# A nanobody against a halobacterial Hsp20/alpha crystallin family protein

The surface covered by this nanobody was a patch of beta strands and neighbouring loops, where small aliphatic side chains lay among acidic ones. It belonged to an Hsp20/alpha crystallin family protein from Halobacteria, and the sequence used may be just one domain. All structures and binding outcomes here were computational estimates, and none was measured.

Target sequence: MRVPKQLRDGHTDDAVVRQTEAEDGSVITVDFGSDAADMAVDVVDDRVLVVMDDRQFEFELPAGASEVTANNGILTISE

Starting nanobody: QVQLQESGGGLVQAGGSLRLSCAASGNTSSLKIMGWYRQAPGKEREFVAAILKFGPTYYADSVKGRFTISRDNAKNTVYLQMNSLKPEDTAVYYCASRSSGYWGQGTQVTVSS

Backbone model:
Amino acid sequence: MRVPKQLRDGHTDDAVVRQTEAEDGSVITVDFGSDAADMAVDVVDDRVLVVMDDRQFEFELPAGASEVTANNGILTISE
Amino acid sequence: QVQLQESGGGLVQAGGSLRLSCAASGNTSSLKIMGWYRQAPGKEREFVAAILKFGPTYYADSVKGRFTISRDNAKNTVYLQMNSLKPEDTAVYYCASRSSGYWGQGTQVTVSS
Repeated sequence: MRVPKQLRDGHTDDAVVRQTEAEDGSVITVDFGSDAADMAVDVVDDRVLVVMDDRQFEFELPAGASEVTANNGILTISE
Repeated sequence: QVQLQESGGGLVQAGGSLRLSCAASGNTSSLKIMGWYRQAPGKEREFVAAILKFGPTYYADSVKGRFTISRDNAKNTVYLQMNSLKPEDTAVYYCASRSSGYWGQGTQVTVSS
């Protein structure tokens, strides 16, 4: 599973992006910080939609991803 | 807590139009992504349209060009304008904030041939 370009460029300059490997597959986490604690995320037609209080963006759901969640300013994409 | 209430459903002839409304009440600041979904008898609920806080809209291929989702944030209301209606559009239509887990009770739309 590859980290989407939009998470590395422009929209995530002050965010921390990590990818970890586990037995069940890889996990991408993006920490947008405490200012994004109310972040909403949804998936529509293979697009991930992310909405915060002051900004929003979208990116294509990575190949192999099965779950996208948001909690306390952390976006998680899991296989 | 958020409550969502749909209205505007009814019976309409094929080729006609309806406008659905979804009034939101409660803690509406949590409603950043709003959508319309529909479920026909014997079928799975399916996505129709979504609108984000800052304006982009998304549509299922089956309704593109015929349906328009819009939002009035001052009124905490989301709309679905449905034009060129077909019998295949017959369903219960639900307003939802899927990311927040809030769903309306639904409004029936019936399109006769």

Residues are numbered sequentially along each chain, without an antibody numbering scheme. Each design was made from, and compared with, the best design up to that point, called the parent.

In the starting model, the nanobody's Ile33 (CDR1) and Leu52 (CDR2) rested on a nonpolar patch including target Leu49 and Val51, and its framework Phe47 met target Val44. Around these, binder Lys32, Tyr58 and Arg98 engaged acidic side chains, while binder Phe54 lay along a target loop.

## Design 1: p.Tyr59His

As a result of p.Tyr59His, predicted affinity held roughly steady. This CDR2 tyrosine had only grazed target Asp45, and histidine made no lasting contact, so little changed at the interface. The parent was kept.

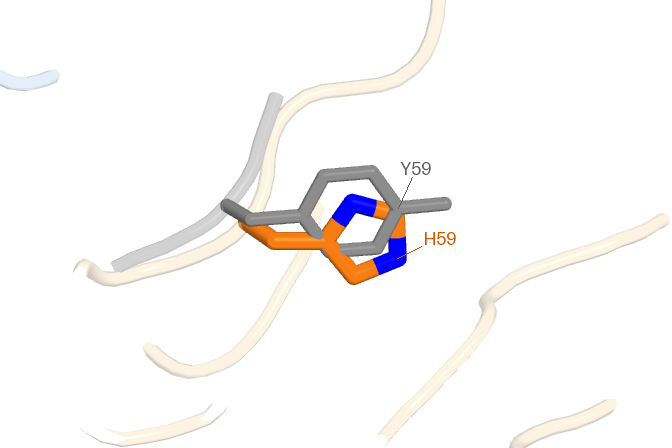
The p.Tyr59His site, with no target residue near enough to draw; close-ups show the old side chain in gray, the new in orange and target residues in blue. Here and below, any dashes link polar atoms that lie close in one sampled model; the description keeps to bonds found in a majority of the models.

## Design 2: p.Phe54Tyr

The p.Phe54Tyr variant was predicted to bind about as strongly as the parent, which stayed in place. In CDR2, the phenylalanine had lain against target Asp53, Asp54, Arg55 and Gln56, with a backbone hydrogen bond to Gln56. Tyrosine preserves the aromatic ring, but the variant could not be positioned reliably, so whether those contacts survived was unclear.

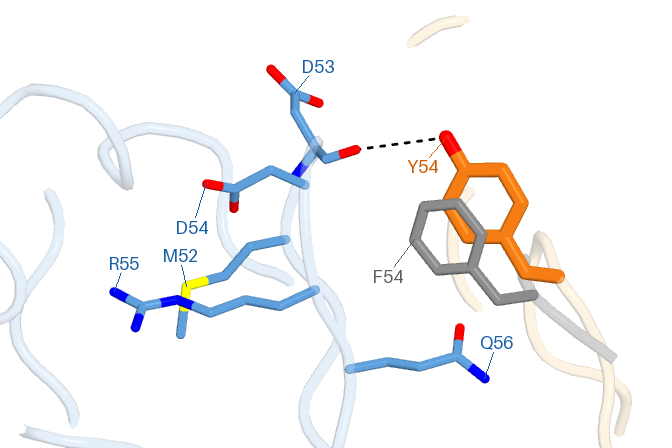
The p.Phe54Tyr mutation beside target Met52 through Gln56.

## Design 3: p.Ile33Val and p.Phe54Leu

Relative to the parent, p.Ile33Val with p.Phe54Leu lowered predicted affinity, and the pair was dropped. Binder Ile33 had nestled against target Ala40, Val41, Leu49 and Val51, and binder Phe54 had covered the loop. Both replacements were smaller and may have filled the interface less well, but the model gave no dependable placement, and their effects could not be separated.

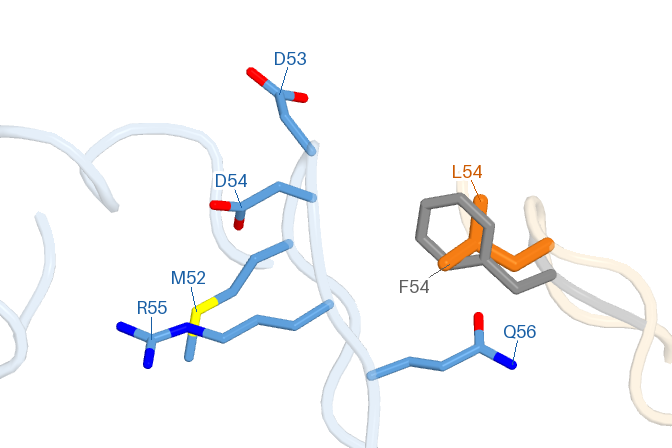
The p.Phe54Leu mutation with target Met52 through Gln56.

## Design 4: p.Leu52Phe

Introducing p.Leu52Phe decreased the expected affinity. The CDR2 leucine had fitted against target Leu49, Val51 and Gln56. A larger, rigid ring may have crowded that space, although the variant's binding geometry was uncertain. Leucine was retained.

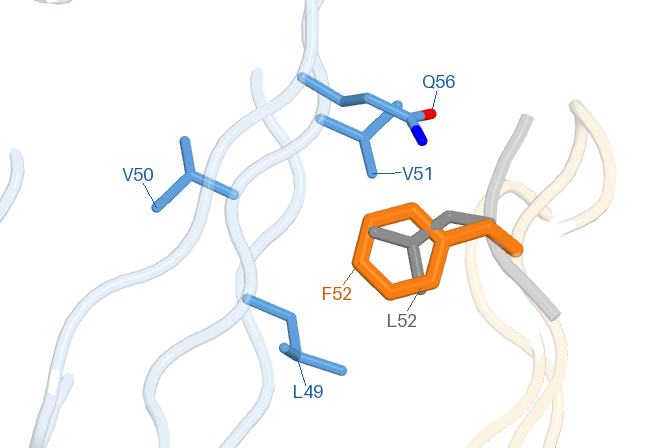
The p.Leu52Phe mutation near target Leu49, Val50, Val51 and Gln56.

## Design 5: p.Lys32Arg

With p.Lys32Arg, computed affinity stayed about level. The lysine had hydrogen-bonded to the backbone of target Asp38, formed a salt bridge with target Asp53 and leaned on Ala40, Val51 and Met52. Arginine kept the hydrogen bond and bridged both aspartates, but left Met52, while binder Phe54 lost its packing on target Asp53. Gains and losses may have cancelled, and the parent remained.

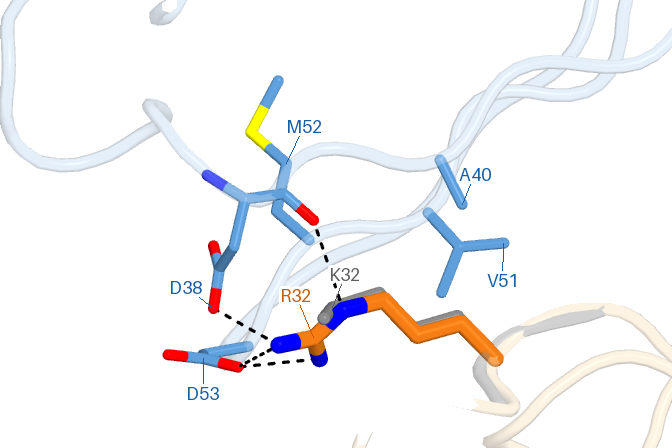
The p.Lys32Arg mutation among target Asp38, Ala40, Val51, Met52 and Asp53.

## Design 6: p.Ser99Leu

The p.Ser99Leu variant was expected to bind much as the parent did. This CDR3 serine had only skimmed target Ala40, Val41 and Asp42, whereas leucine's longer side chain settled against Val41 and Asp42. The added contact brought no evident benefit, and the mutation was not carried forward.

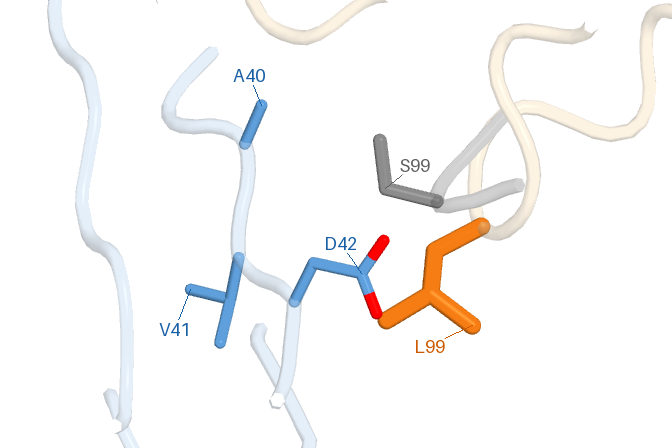
The p.Ser99Leu mutation facing target Ala40, Val41 and Asp42.

## Design 7: p.Ser99Thr

Against the same baseline, p.Ser99Thr reduced predicted affinity and was discarded. Serine's light contacts did not explain the drop, and the threonine variant had no trustworthy structure. Size alone was an unlikely cause, since leucine had been tolerated; threonine's branching next to the backbone may have suited the loop poorly.

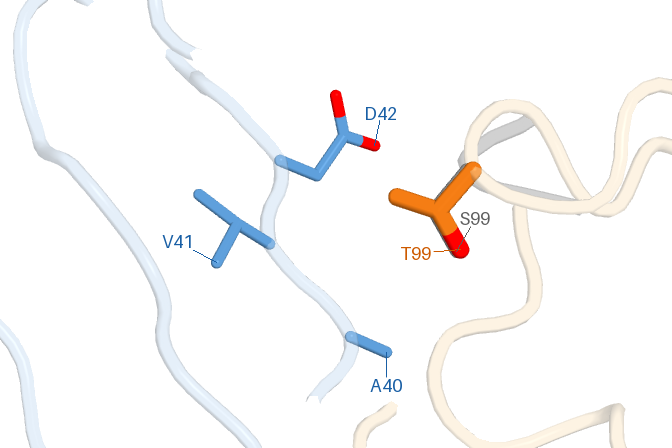
The p.Ser99Thr mutation opposite target Ala40, Val41 and Asp42.

## Design 8: p.Phe54Leu and p.Ser99Asp

Introducing p.Phe54Leu and p.Ser99Asp weakened predicted binding, so the parent stood. The first removed the ring from the target loop, and the second put a negative charge at a position near target Asp42. Either could have hurt, and the complex was not modelled with confidence. Leucine at binder position 54 had now appeared in two weaker predictions, but never alone.

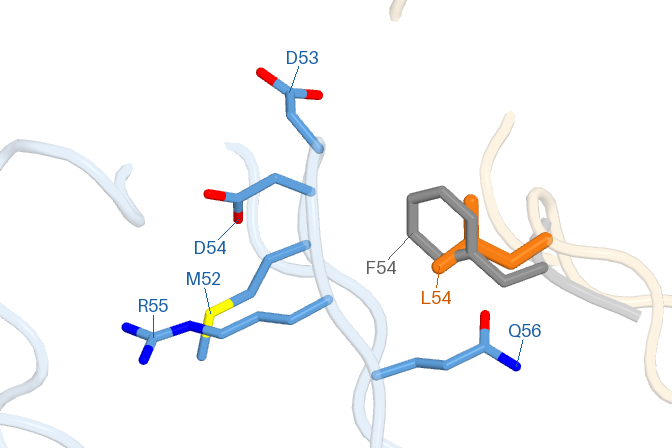
The p.Phe54Leu mutation alongside target Met52 through Gln56.

## Design 9: p.Lys32Leu and p.Pro56Tyr

After p.Lys32Leu and p.Pro56Tyr, predicted affinity was about unchanged. Leucine kept contact with target Ala40 and Val51 but gave up lysine's hydrogen bond and salt bridge. In CDR2, where proline had brushed target Gln56, the new tyrosine packed against and hydrogen-bonded to target Glu58. Binder Tyr58 lost its own bond to that glutamate, and binder Arg98 gained packing on target Asp42. The new contacts may have offset the losses; neither mutation was kept.

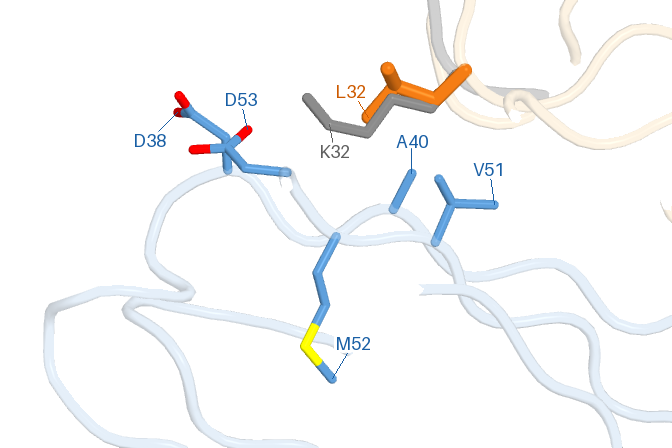
The p.Lys32Leu mutation with target Asp38, Ala40, Val51, Met52 and Asp53.

## Design 10: p.Ala50Glu and p.Lys53Leu

The variant carrying p.Ala50Glu and p.Lys53Leu was predicted to bind more strongly and became the parent. Both sites lay in CDR2. Leucine preserved lysine's contact with target Val51, a suitably nonpolar partner, but lost a hydrogen bond to the backbone of target Asp53. Glutamate replaced an alanine with no regular contact and sat near target Asp42, where like charges should repel. These contacts did not account for the gain, and neither mutation could be credited alone.

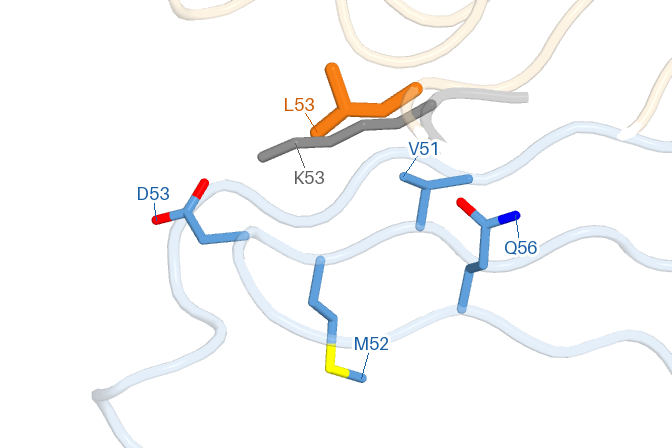
The p.Lys53Leu mutation near target Val51, Met52, Asp53 and Gln56.

## Design 11: p.Lys32Leu

Compared with the new parent, p.Lys32Leu lowered predicted affinity sharply and was rejected. Here the lysine had formed salt bridges with both target Asp38 and Asp53, plus its backbone hydrogen bond. Leucine can make none of these, and no reliable binding arrangement emerged. Its earlier tolerance may have depended on the accompanying p.Pro56Tyr or on the different parent.

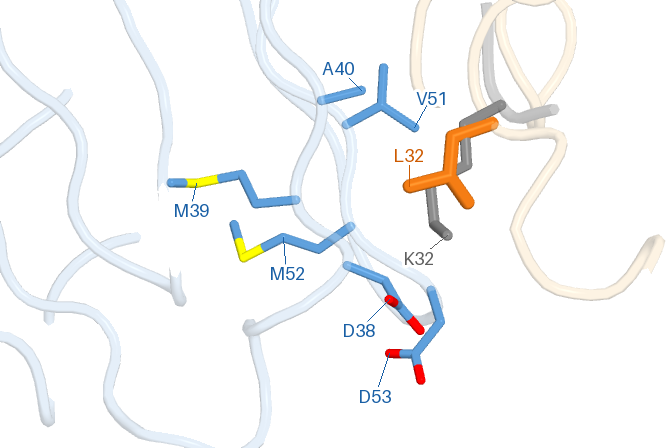
The p.Lys32Leu mutation amid target Asp38 through Ala40 and Val51 through Asp53.

## Design 12: p.Tyr58Pro

Introducing p.Tyr58Pro left the expected affinity about the same, and the parent was retained. This CDR2 tyrosine had rested on target Leu49 and hydrogen-bonded to target Glu58, whereas proline made only glancing contact with target Val44 and Leu49. The hydrogen bond therefore seemed dispensable.

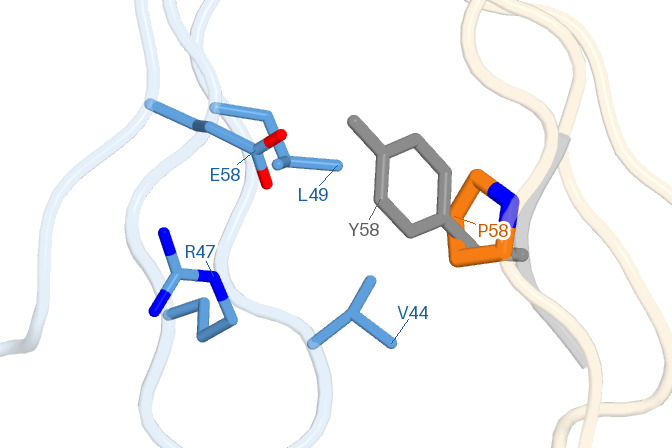
The p.Tyr58Pro mutation with target Val44, Arg47, Leu49 and Glu58.

## Design 13: p.Tyr58Asn

As a result of p.Tyr58Asn, predicted affinity fell steeply, and tyrosine stayed. The variant could not be placed with certainty. Since proline had also lacked tyrosine's bond to target Glu58, a likelier problem was a small polar amide beside nonpolar target Leu49.

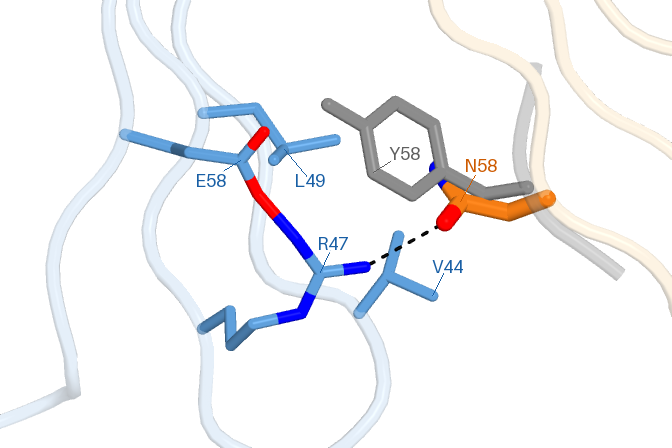
The p.Tyr58Asn mutation near target Val44, Arg47, Leu49 and Glu58.

## Design 14: p.Leu53Phe

The p.Leu53Phe variant was computed to bind about as well as the parent. Leucine had packed against target Val51, while phenylalanine touched Val51 and Gln56 only lightly. Close packing at this position apparently mattered little, and leucine was kept.

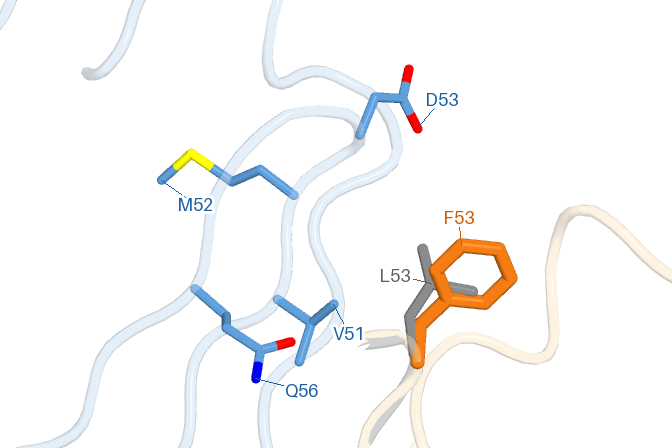
The p.Leu53Phe mutation beside target Val51, Met52, Asp53 and Gln56.

## Design 15: p.Tyr58Ile

With the parent as baseline, p.Tyr58Ile kept predicted affinity roughly level and was not adopted. Isoleucine maintained tyrosine's contact with target Leu49 without the hydrogen bond to target Glu58. This supported the inference that nonpolar character mattered more here than the hydroxyl group.

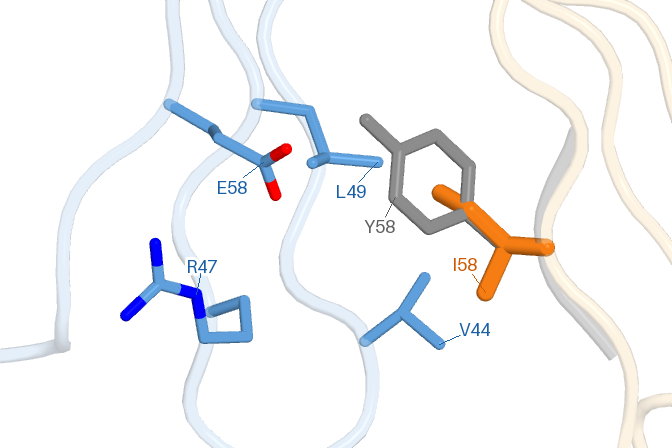
The p.Tyr58Ile mutation facing target Val44, Arg47, Leu49 and Glu58.

## Design 16: p.Tyr59His

Introducing p.Tyr59His into the current parent increased predicted affinity, and this design became the parent. As before, a faint contact with target Asp45 gave way to no stable contact, so the interface offered no explanation. The mutation had been neutral in the starting nanobody, suggesting an indirect effect that depended on the surrounding sequence.

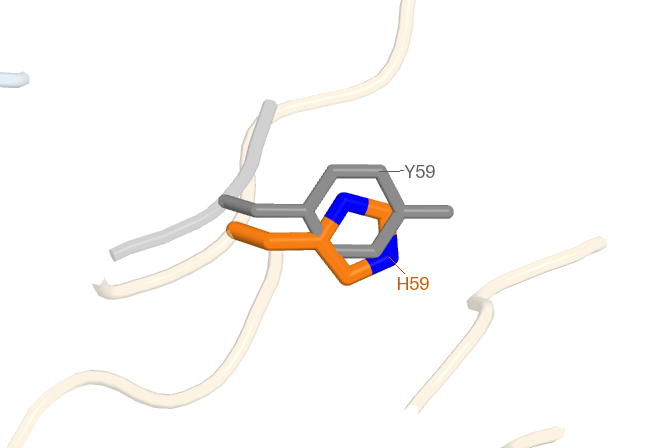
The p.Tyr59His site, with no target residue close enough to be shown.

## Design 17: p.Pro56Gly

With p.Pro56Gly, predicted affinity rose, and the mutation was carried forward. Proline had just reached target Gln56 and Glu58, while glycine made no persistent contact. Proline restricts the backbone and glycine frees it, so CDR2 may have settled more comfortably on the target, though the contacts did not establish this.

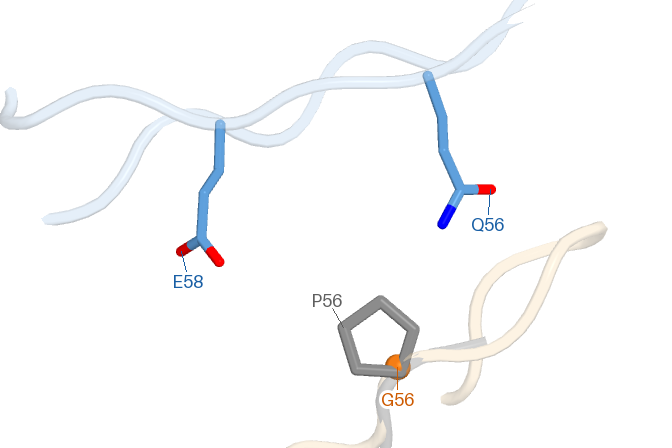
The p.Pro56Gly mutation near target Gln56 and Glu58.

## Design 18: p.Arg98Leu

The p.Arg98Leu variant was predicted to bind less strongly than the parent and was set aside. This CDR3 arginine had both packed against target Asp42 and formed a salt bridge with it. Shorter, uncharged leucine scarcely reached the aspartate, so the lost pairing was a plausible cause.

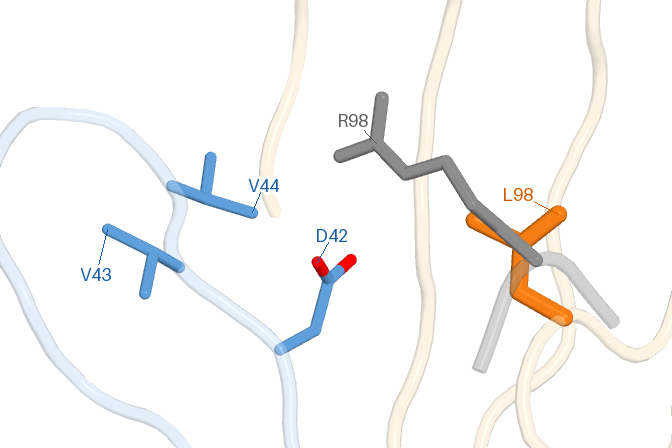
The p.Arg98Leu mutation opposite target Asp42, Val43 and Val44.

## Design 19: p.Tyr58Asp

Relative to the parent, p.Tyr58Asp greatly lowered predicted affinity and was not kept. Aspartate met target Val44 and formed a salt bridge with target Arg47, but tyrosine's contacts with target Leu49 and Glu58 disappeared. As with asparagine, a small polar group seemed ill suited to this site, and its charge may also have been repelled by that glutamate.

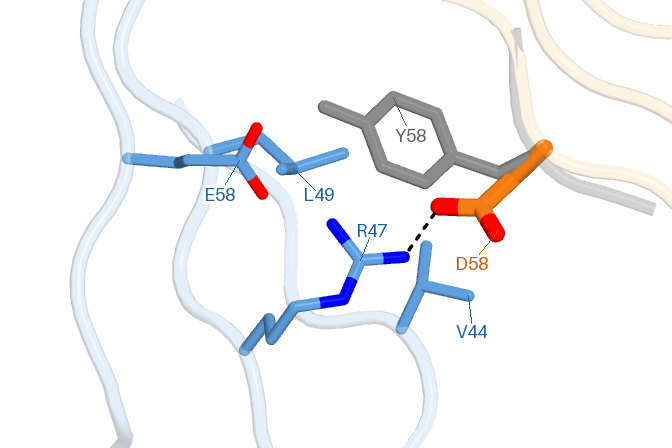
The p.Tyr58Asp mutation among target Val44, Arg47, Leu49 and Glu58.

## The final design

The best design overall was design 17, carrying p.Ala50Glu, p.Lys53Leu, p.Pro56Gly and p.Tyr59His, all in CDR2. It was predicted to bind far more strongly than the starting nanobody, with moderate confidence in the modelled interface. Most original contacts persisted, and binder Gly55 now also made a backbone hydrogen bond to target Gln56.

Final nanobody: QVQLQESGGGLVQAGGSLRLSCAASGNTSSLKIMGWYRQAPGKEREFVAEILLFGGTYHADSVKGRFTISRDNAKNTVYLQMNSLKPEDTAVYYCASRSSGYWGQGTQVTVSS

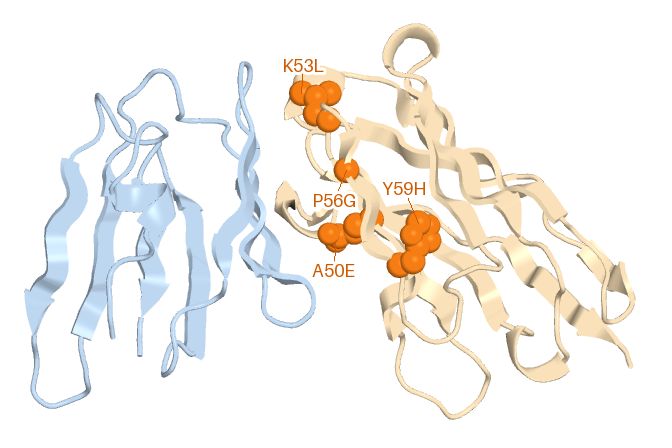
The whole final complex, with the target in pale blue, the binder in pale orange and side chains that differ from the start as orange spheres.

## What this target wants from a binder

The predictions favored a nonpolar centre flanked by positive charges. Binder Ile33, Leu52 and Leu53 covered the patch around target Val51, Phe47 met target Val44, and Phe54 lay along the target loop. Aromatic residues were acceptable at binder position 54, as were tyrosine, isoleucine and proline at binder position 58, near target Leu49. For the acidic edges, the models favored lysine or arginine at binder position 32, by target Asp38 and Asp53, and arginine at 98, by target Asp42.

They disfavored asparagine or aspartate at binder position 58, phenylalanine at 52, threonine at 99, and leucine as a lone replacement for either flanking positive charge. They also favored the Glu50 and Leu53 pair and, in that background, His59 followed by Gly56. None of those predicted gains came from an obvious new side-chain bond, while new salt bridges elsewhere brought no predicted improvement.